The target was a bacterial DUF3127 domain-containing protein.

Target sequence: MAFEISGVLHKIFDIEKKTDTFQTREFVIKTEETYPQFVKFQAVQDRCNIIDGYNEGDKIKVSFDLRGREWQDKYFTNLNAWKVERAGAQQSQEVDTPPFNQNPFSDEPSSPDGGLPEDFDDLPF

Starting minibinder, 65 residues: SNYHIPDETFEIIINLANYVADNYRRDGGKDEKKAIAMFEKYIADIVTDEQRIVAVDFLRRLLNQ

Predicted structure:
Amino acid sequence: MAFEISGVLHKIFDIEKKTDTFQTREFVIKTEETYPQFVKFQAVQDRCNIIDGYNEGDKIKVSFDLRGREWQDKYFTNLNAWKVERAGAQQSQEVDTPPFNQNPFSDEPSSPDGGLPEDFDDLPF
Amino acid sequence: SNYHIPDETFEIIINLANYVADNYRRDGGKDEKKAIAMFEKYIADIVTDEQRIVAVDFLRRLLNQ
């Protein structure tokens, strides 16, 4: 369940020692494009350093696991970050795709026949 | 719910269980006793005896997925 998302590093929190032997660090990105989202990630233990060397305002790509747990009828969802890379202004700004003078992506050949609802995710947690 | 576990404590236990389960799978998914012992050490300072039993049961379920 590895995912990637890019955005502007918005907030870096201090390392928090949850116990004598367990530490976490949170950081937030602001996603780019149509409807920006403020997405909080958590890094644990030795991964707390993956955000070192980055500053608020940097464009980054975050690799993370989507972790969903059910415990005693409670549901816990975490975005556990395990790698951060620069998206770089040159990479982000250089990825404007060639103009799409051909078919819009949304009117590609129809969805596979079968009337599949868009809420069919194959990622149960 | 069982007896009185604050939400903050649930989140810590879940994060530790995820971390231990990741290590268990990275080590080949074979030594459950080691994983449980490690987890118990991590949570020793933050749970009661009752909470520990429940937390270990939760970890076992994760390890068997």

Every structure and change in binding described here came from a model's prediction, and none was measured.

Round 1 made two swaps in the starting design, D22Y in helix 1 and V54Q in helix 3. D22 had formed a salt bridge with target R67, and V54 had rested against target W71. There was reason to expect weaker binding from the pair, so the start remained the incumbent. The variant could not be placed reliably on the target. Losing the charge pair or putting a polar group beside the tryptophan could each have been responsible.

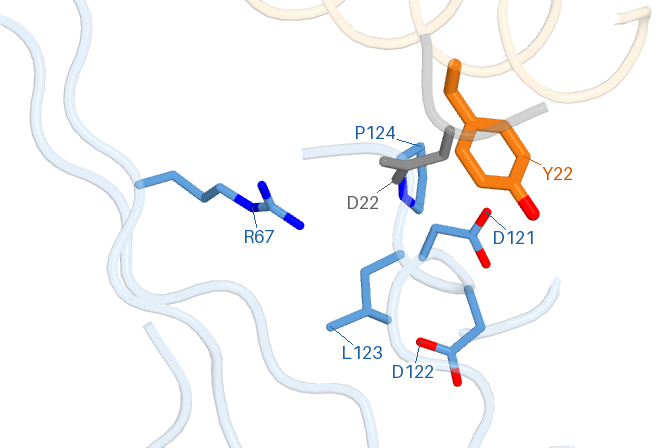
D22Y with target R67 and D121 to P124, showing the old side chain in gray, the new one in orange and target residues in blue. Throughout, dashed lines are the polar contacts of just the one model drawn; only those that persist from model to model count as bonds in the text.

Round 2 tried Y19R in helix 1, where the tyrosine had lain against target Q45. The variant was predicted to be affinity-lowering and was dropped. No dependable bound structure emerged, but an arginine may have been a poor substitute for a broad ring on a target face already rich in positive charge.

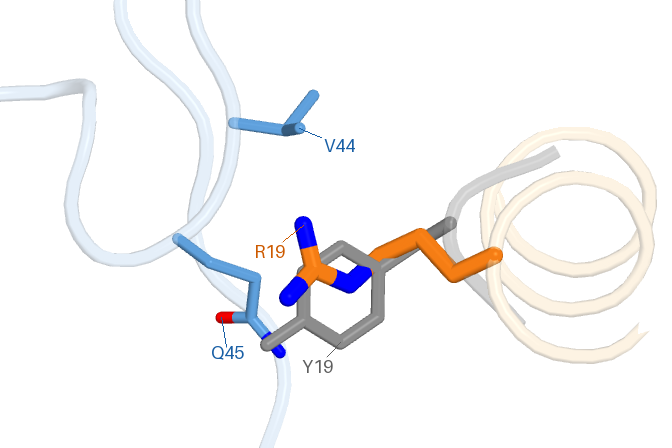
Y19R beside target V44 and Q45.

Round 3 made F10M in helix 1, replacing a ring that touched target W71, Q72, K74 and F76. The modelling suggested far better binding, and the variant became the incumbent. The methionine lay against target W71, Q72 and F76. Since it covered much the same patch, the likely gain was in fit, with a flexible nonpolar chain settling against the target's aromatics more easily than a rigid ring.

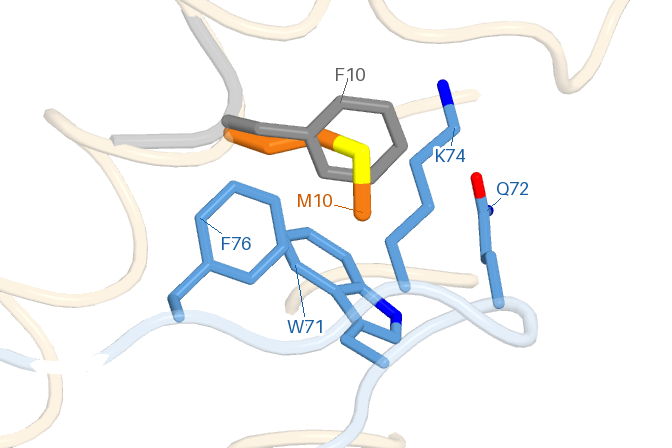
F10M among target W71, Q72, K74 and F76.

Round 4 swapped that methionine, with its contacts to target W71, Q72 and F76, for histidine. There was reason to expect that M10H made binding much weaker, and M10 stayed. The histidine touched target W71, K74 and F76 and hydrogen-bonded to Q72, while binder D7 stopped packing against target K74. The new bond apparently could not offset the return of a ring.

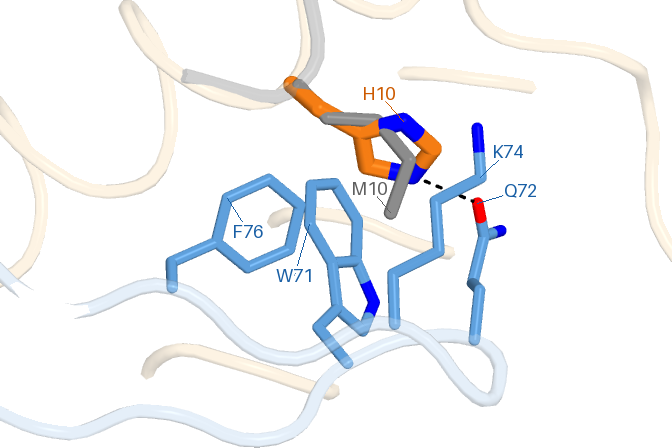
M10H with target W71, Q72, K74 and F76.

Round 5 combined I5Q, at a loop residue that leaned on target W71, with N18M, at a helix 1 residue hydrogen-bonded to target R69. The prediction marked the variant as strongly affinity-lowering, and it was set aside. Its position on the target was too uncertain for contacts to be read. One swap gave up a hydrophobic side chain and the other a hydrogen-bonding amide, and their costs could not be separated.

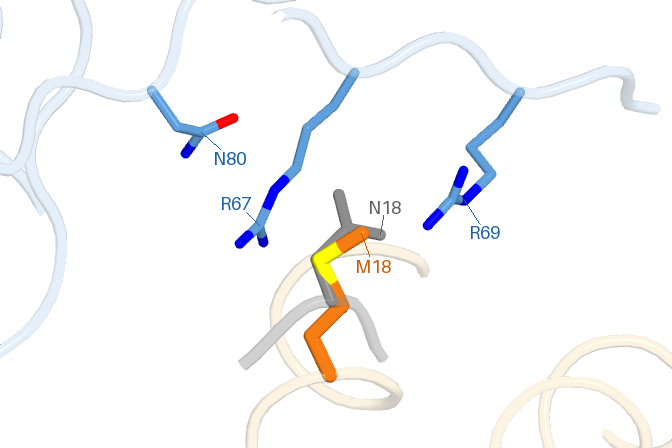
N18M near target R67, R69 and N80.

Round 6 used L62V to shorten a helix 3 residue in contact with target R69. The computed result suggested essentially unchanged binding, so the incumbent stood. Valine still reached that arginine, binder Q65 gained a hydrogen bond to it, and binder N18 met target R67. Meanwhile binder M10 lost target Q72, and binder I13 and I14 lost target W71. These shifts may have cancelled out.

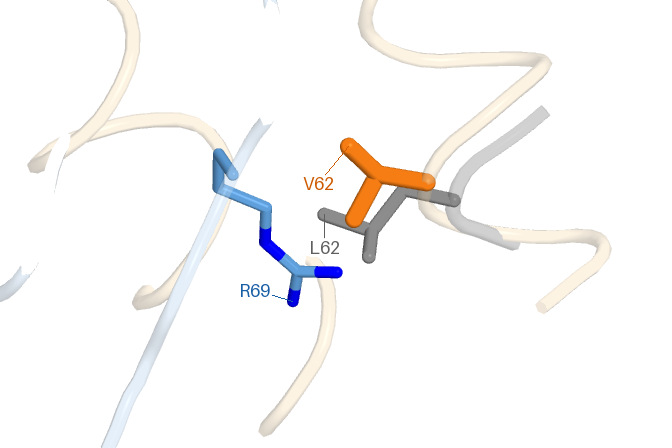
L62V next to target R69.

Round 7 paired M10K with the loop swap I46N. M10 had sat against target W71, Q72 and F76, and I46 against target T19. Much weaker binding was expected, and neither swap was kept. The lysine retained the methionine's partners and hydrogen-bonded to target Q72, but its charge lay near target K74. The asparagine only grazed target K18 and T19. Repulsion, lost loop packing or both could have explained the drop.

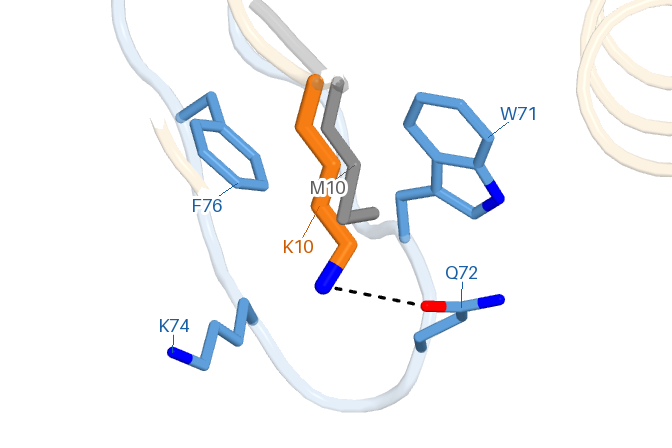
M10K among target W71, Q72, K74 and F76.

Round 8 tried Y3F, removing the hydroxyl from a loop residue that only brushed target Q72. The variant was modelled as affinity-preserving and was not adopted. Phenylalanine made the same marginal contact, so the hydroxyl had probably contributed little.

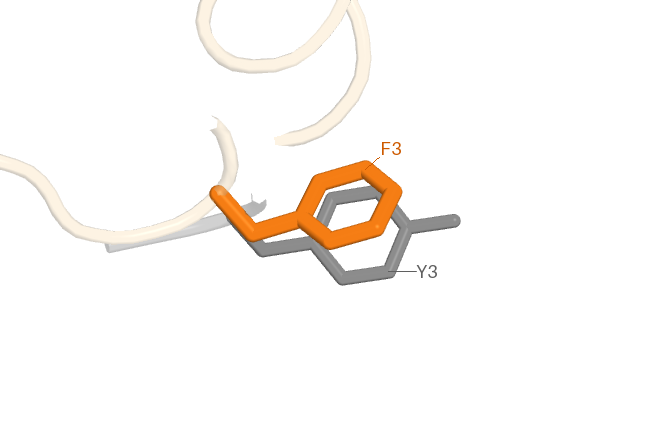
Y3F, with no target residue near enough to be drawn.

Round 9 made M10S and L16Y in helix 1, where M10 had touched target W71, Q72 and F76, and L16 had touched target F22. The calculation suggested poorer binding, and the incumbent held. Serine stayed against target W71 and F76 and hydrogen-bonded to W71. Tyrosine kept the contact with target F22 and made hydrogen bonds to T19, T21 and the backbone of T21 and F22. The binder's backbone at Y3 and I5 also bonded to target Q72, while binder A55 lost target W71. Polar groups must shed water to pair up, so these bonds may not have repaid the loss of nonpolar packing, though neither swap could be blamed alone.

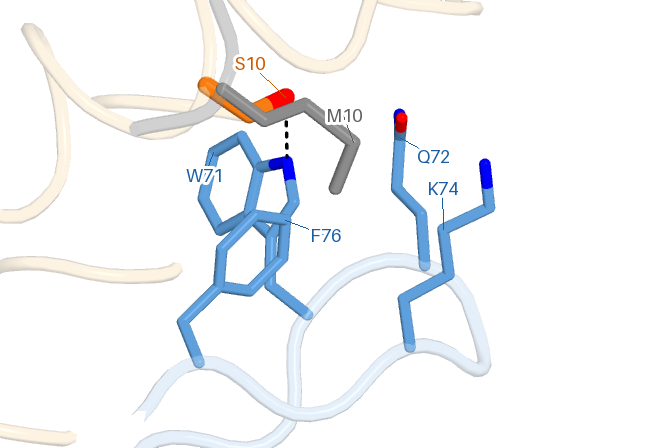
M10S with target W71, Q72, K74 and F76.

Round 10 tested M10I, a branched replacement for the methionine facing target W71, Q72 and F76. There was reason to expect neither stronger nor weaker binding, and M10 was retained. Isoleucine kept target W71 and F76 but not Q72, and binder A55 came away from target W71. An aliphatic chain against the two aromatics seemed to be enough.

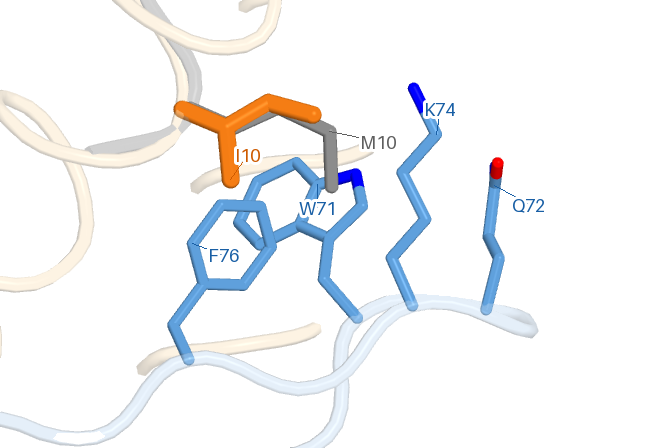
M10I beside target W71, Q72, K74 and F76.

Round 11 joined M10K to E11R in helix 1. Both old residues had touched target F76, with M10 also reaching target W71 and Q72. The variant was predicted to preserve affinity and was not carried forward. Lysine kept those contacts and hydrogen-bonded to target Q72, and arginine stayed on target F76. Lysine's flexible hydrocarbon stem may have stood in for methionine, this time without a close approach to the charge of target K74. That cast suspicion on I46N in round 7, although compensation by E11R remained possible.

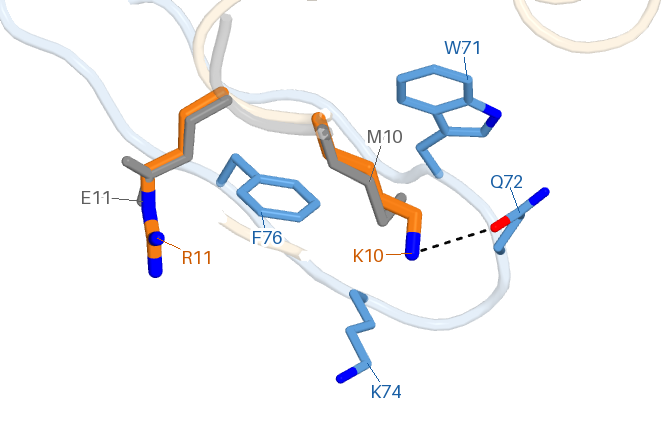
M10K and E11R with target W71, Q72, K74 and F76.

Round 12 made M10Y, again at the residue lying against target W71, Q72 and F76. The modelling pointed to far poorer binding, and the swap was discarded. Tyrosine touched those residues and target K74 and hydrogen-bonded to Q72, while binder D7 lost its packing against K74, as it had with histidine. Phenylalanine, histidine and tyrosine had all ranked far below methionine, which implied that ring shape was the problem.

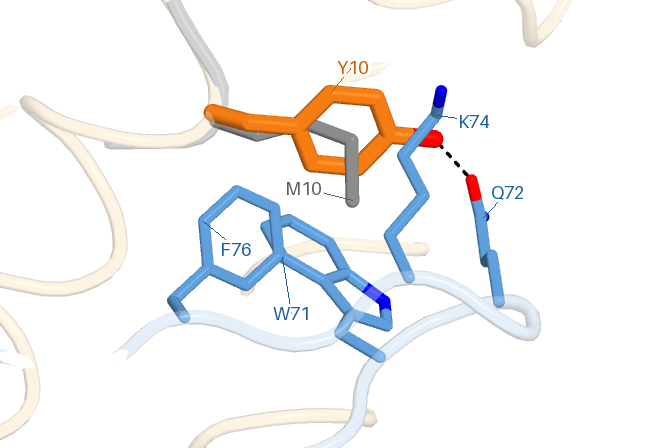
M10Y among target W71, Q72, K74 and F76.

Round 13 placed Q65E at the binder's C-terminus, where glutamine had scarcely reached target R69. Binding was expected to stay about the same, and the incumbent was unchanged. The glutamate formed a salt bridge with that arginine, but a charge pair at a presumably mobile, solvated chain end may have been worth little.

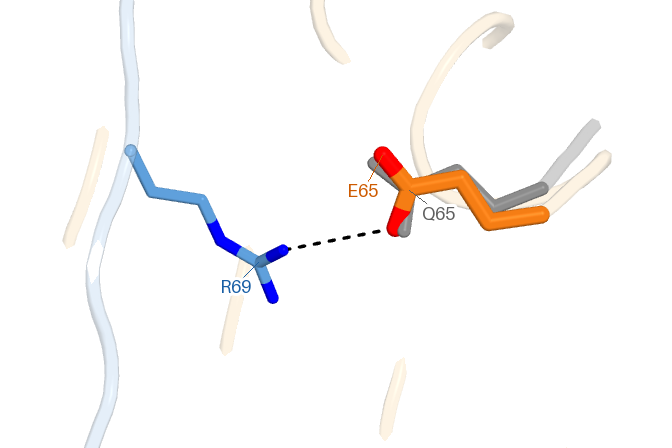
Q65E next to target R69.

Round 14 trimmed a helix 1 residue with I14V. The isoleucine had been in contact with target R69, W71 and F76. The variant was predicted to be affinity-enhancing and became the incumbent, carrying F10M with it. Valine kept the same partners, and binder N18 now rested against target R67. The smaller side chain may have let the helix sit more comfortably on the target's strands.

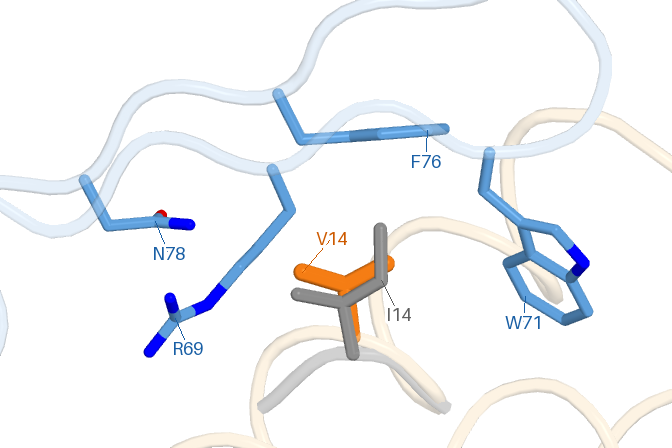
I14V with target R69, W71, F76 and N78.

Round 15 changed adjacent helix 1 residues with N15T and L16I. Both had touched target F22, and N15 had also hydrogen-bonded to target Q42 and N78. The computed result suggested far better binding, and both swaps entered the incumbent. Threonine only skimmed target F22, T24, Q42, V44 and N78, while isoleucine stayed on F22. Binder Y42 gained contact with target F22 and a backbone hydrogen bond to target T19, which binder D45 now touched too. Binder M10 lost target Q72 and K74, and binder I13 lost target W71. The pair may have reseated the binder toward the target's T19 to F22 stretch, but neither swap could be credited separately.

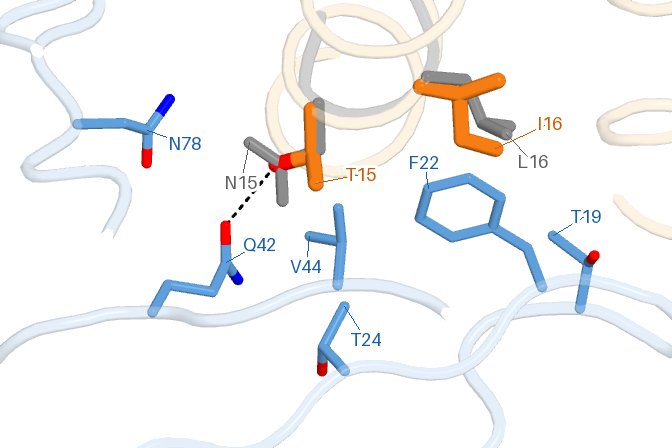
N15T and L16I with target T19, F22, T24, Q42, V44 and N78.

Round 16 tried N18D in helix 1, where asparagine had lain against target R67 and hydrogen-bonded to target R69. The variant was modelled as affinity-preserving, and N18 stayed. Aspartate met target R69 in a salt bridge but no longer packed against R67, apparently an even trade.

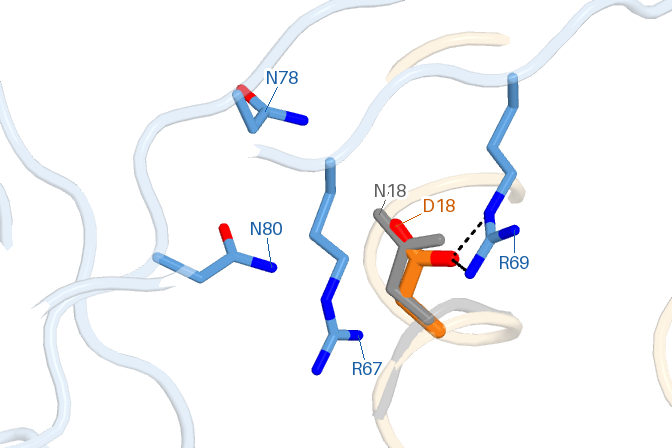
N18D near target R67, R69, N78 and N80.

Round 17 made D45N in a binder loop. The aspartate had touched target T19 and D20 and hydrogen-bonded to the D20 backbone, close to that residue's negative charge. The calculation suggested little change in binding, so the swap was not kept. Asparagine preserved the contacts, removed the like-charge pairing and added a hydrogen bond to target D20. The contacts did not explain why this brought no gain.

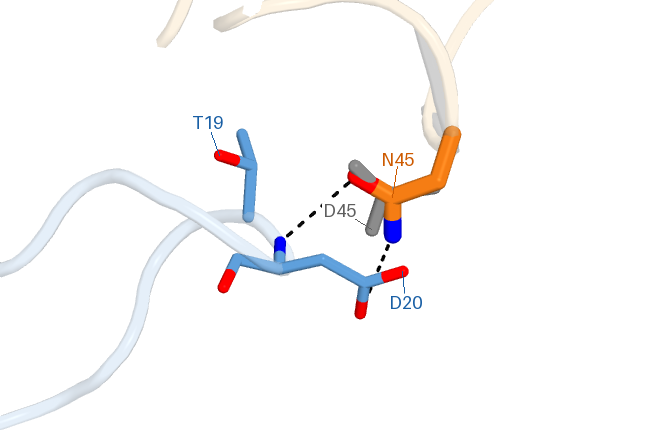
D45N beside target T19 and D20.

Round 18 enlarged the next loop residue with I46W, where isoleucine had rested on target T19. There was reason to expect weaker binding, and I46 was retained. Tryptophan lay against target K18 instead and hydrogen-bonded to its backbone. Binder Y42 lost its backbone bond to target T19, and binder D45 lost both its T19 contact and its bond to the target D20 backbone, although binder M10 and I13 regained the contacts shed in round 15. The bulky ring probably disturbed the loop's seating.

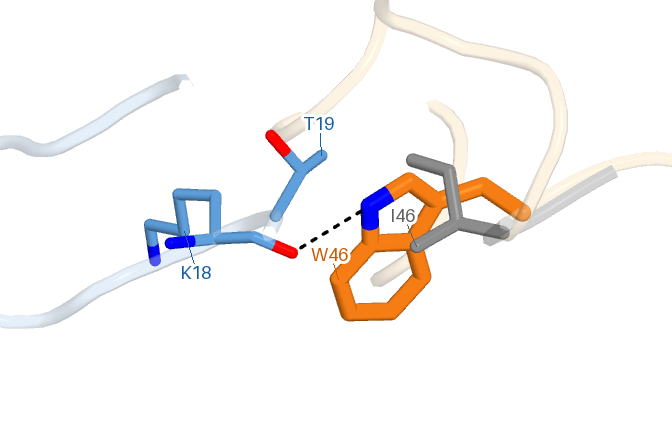
I46W with target K18 and T19.

Round 19 neutralized a helix 1 residue with E11Q, where glutamate had leaned on target F76. The variant was predicted to be affinity-preserving, and the incumbent stood. Glutamine made the same contact, which probably depended more on the side chain's stem than on its charge.

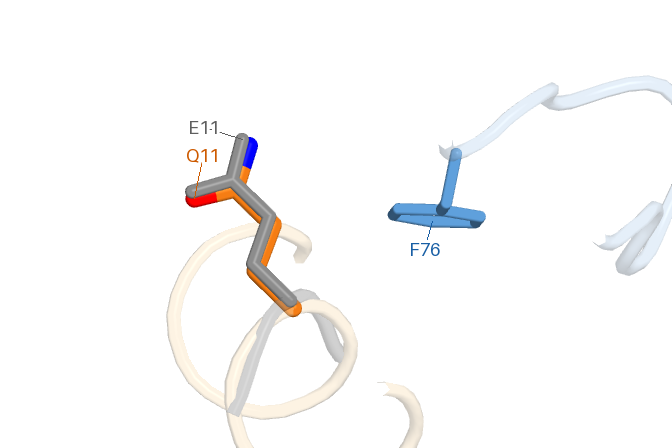
E11Q next to target F76.

The best design overall was the one from round 15, carrying F10M, I14V, N15T and L16I. It was predicted to bind far better than the start, and its interface was modelled with confidence.

Final sequence: SNYHIPDETMEIIVTIANYVADNYRRDGGKDEKKAIAMFEKYIADIVTDEQRIVAVDFLRRLLNQ

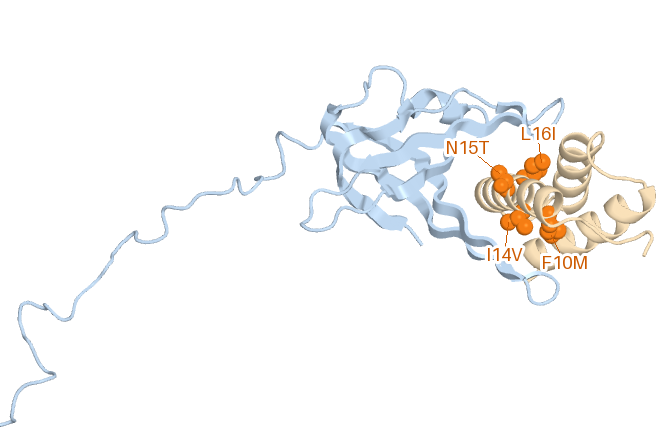
The whole final complex, with the target in pale blue, the binder in pale orange and the side chains that differ from the start as orange spheres.

The predictions favored a binder that covered target W71 and F76 with modestly sized aliphatic side chains. Binder position 10 did best with methionine or isoleucine, tolerated lysine alongside E11R, and fared much worse with every aromatic ring tried. At position 14, valine was preferred to isoleucine. Binder I5, V54 and F58 completed the packing around target W71, and variants that made position 5 or 54 polar ranked lower, though each carried a second swap.

Around the target's T19 to F22 stretch, the favored arrangement was threonine and isoleucine together at binder positions 15 and 16, supported by binder Y19, Y42 and I46. Arginine at 19 and tryptophan at 46 were choices to avoid, as was possibly asparagine at 46. The best design also kept polar partners for the target's basic residues, pairing binder D7 with target K74, binder N18 with target R69 and binder D22 with target R67. Aspartate served about as well at 18, and binder positions 3, 11, 45, 62 and 65 accepted conservative swaps. Added hydrogen bonds and salt bridges were no reliable guide to predicted affinity, and the predictions appeared to favor a close fit from compact or flexible side chains over extra bulk or polarity.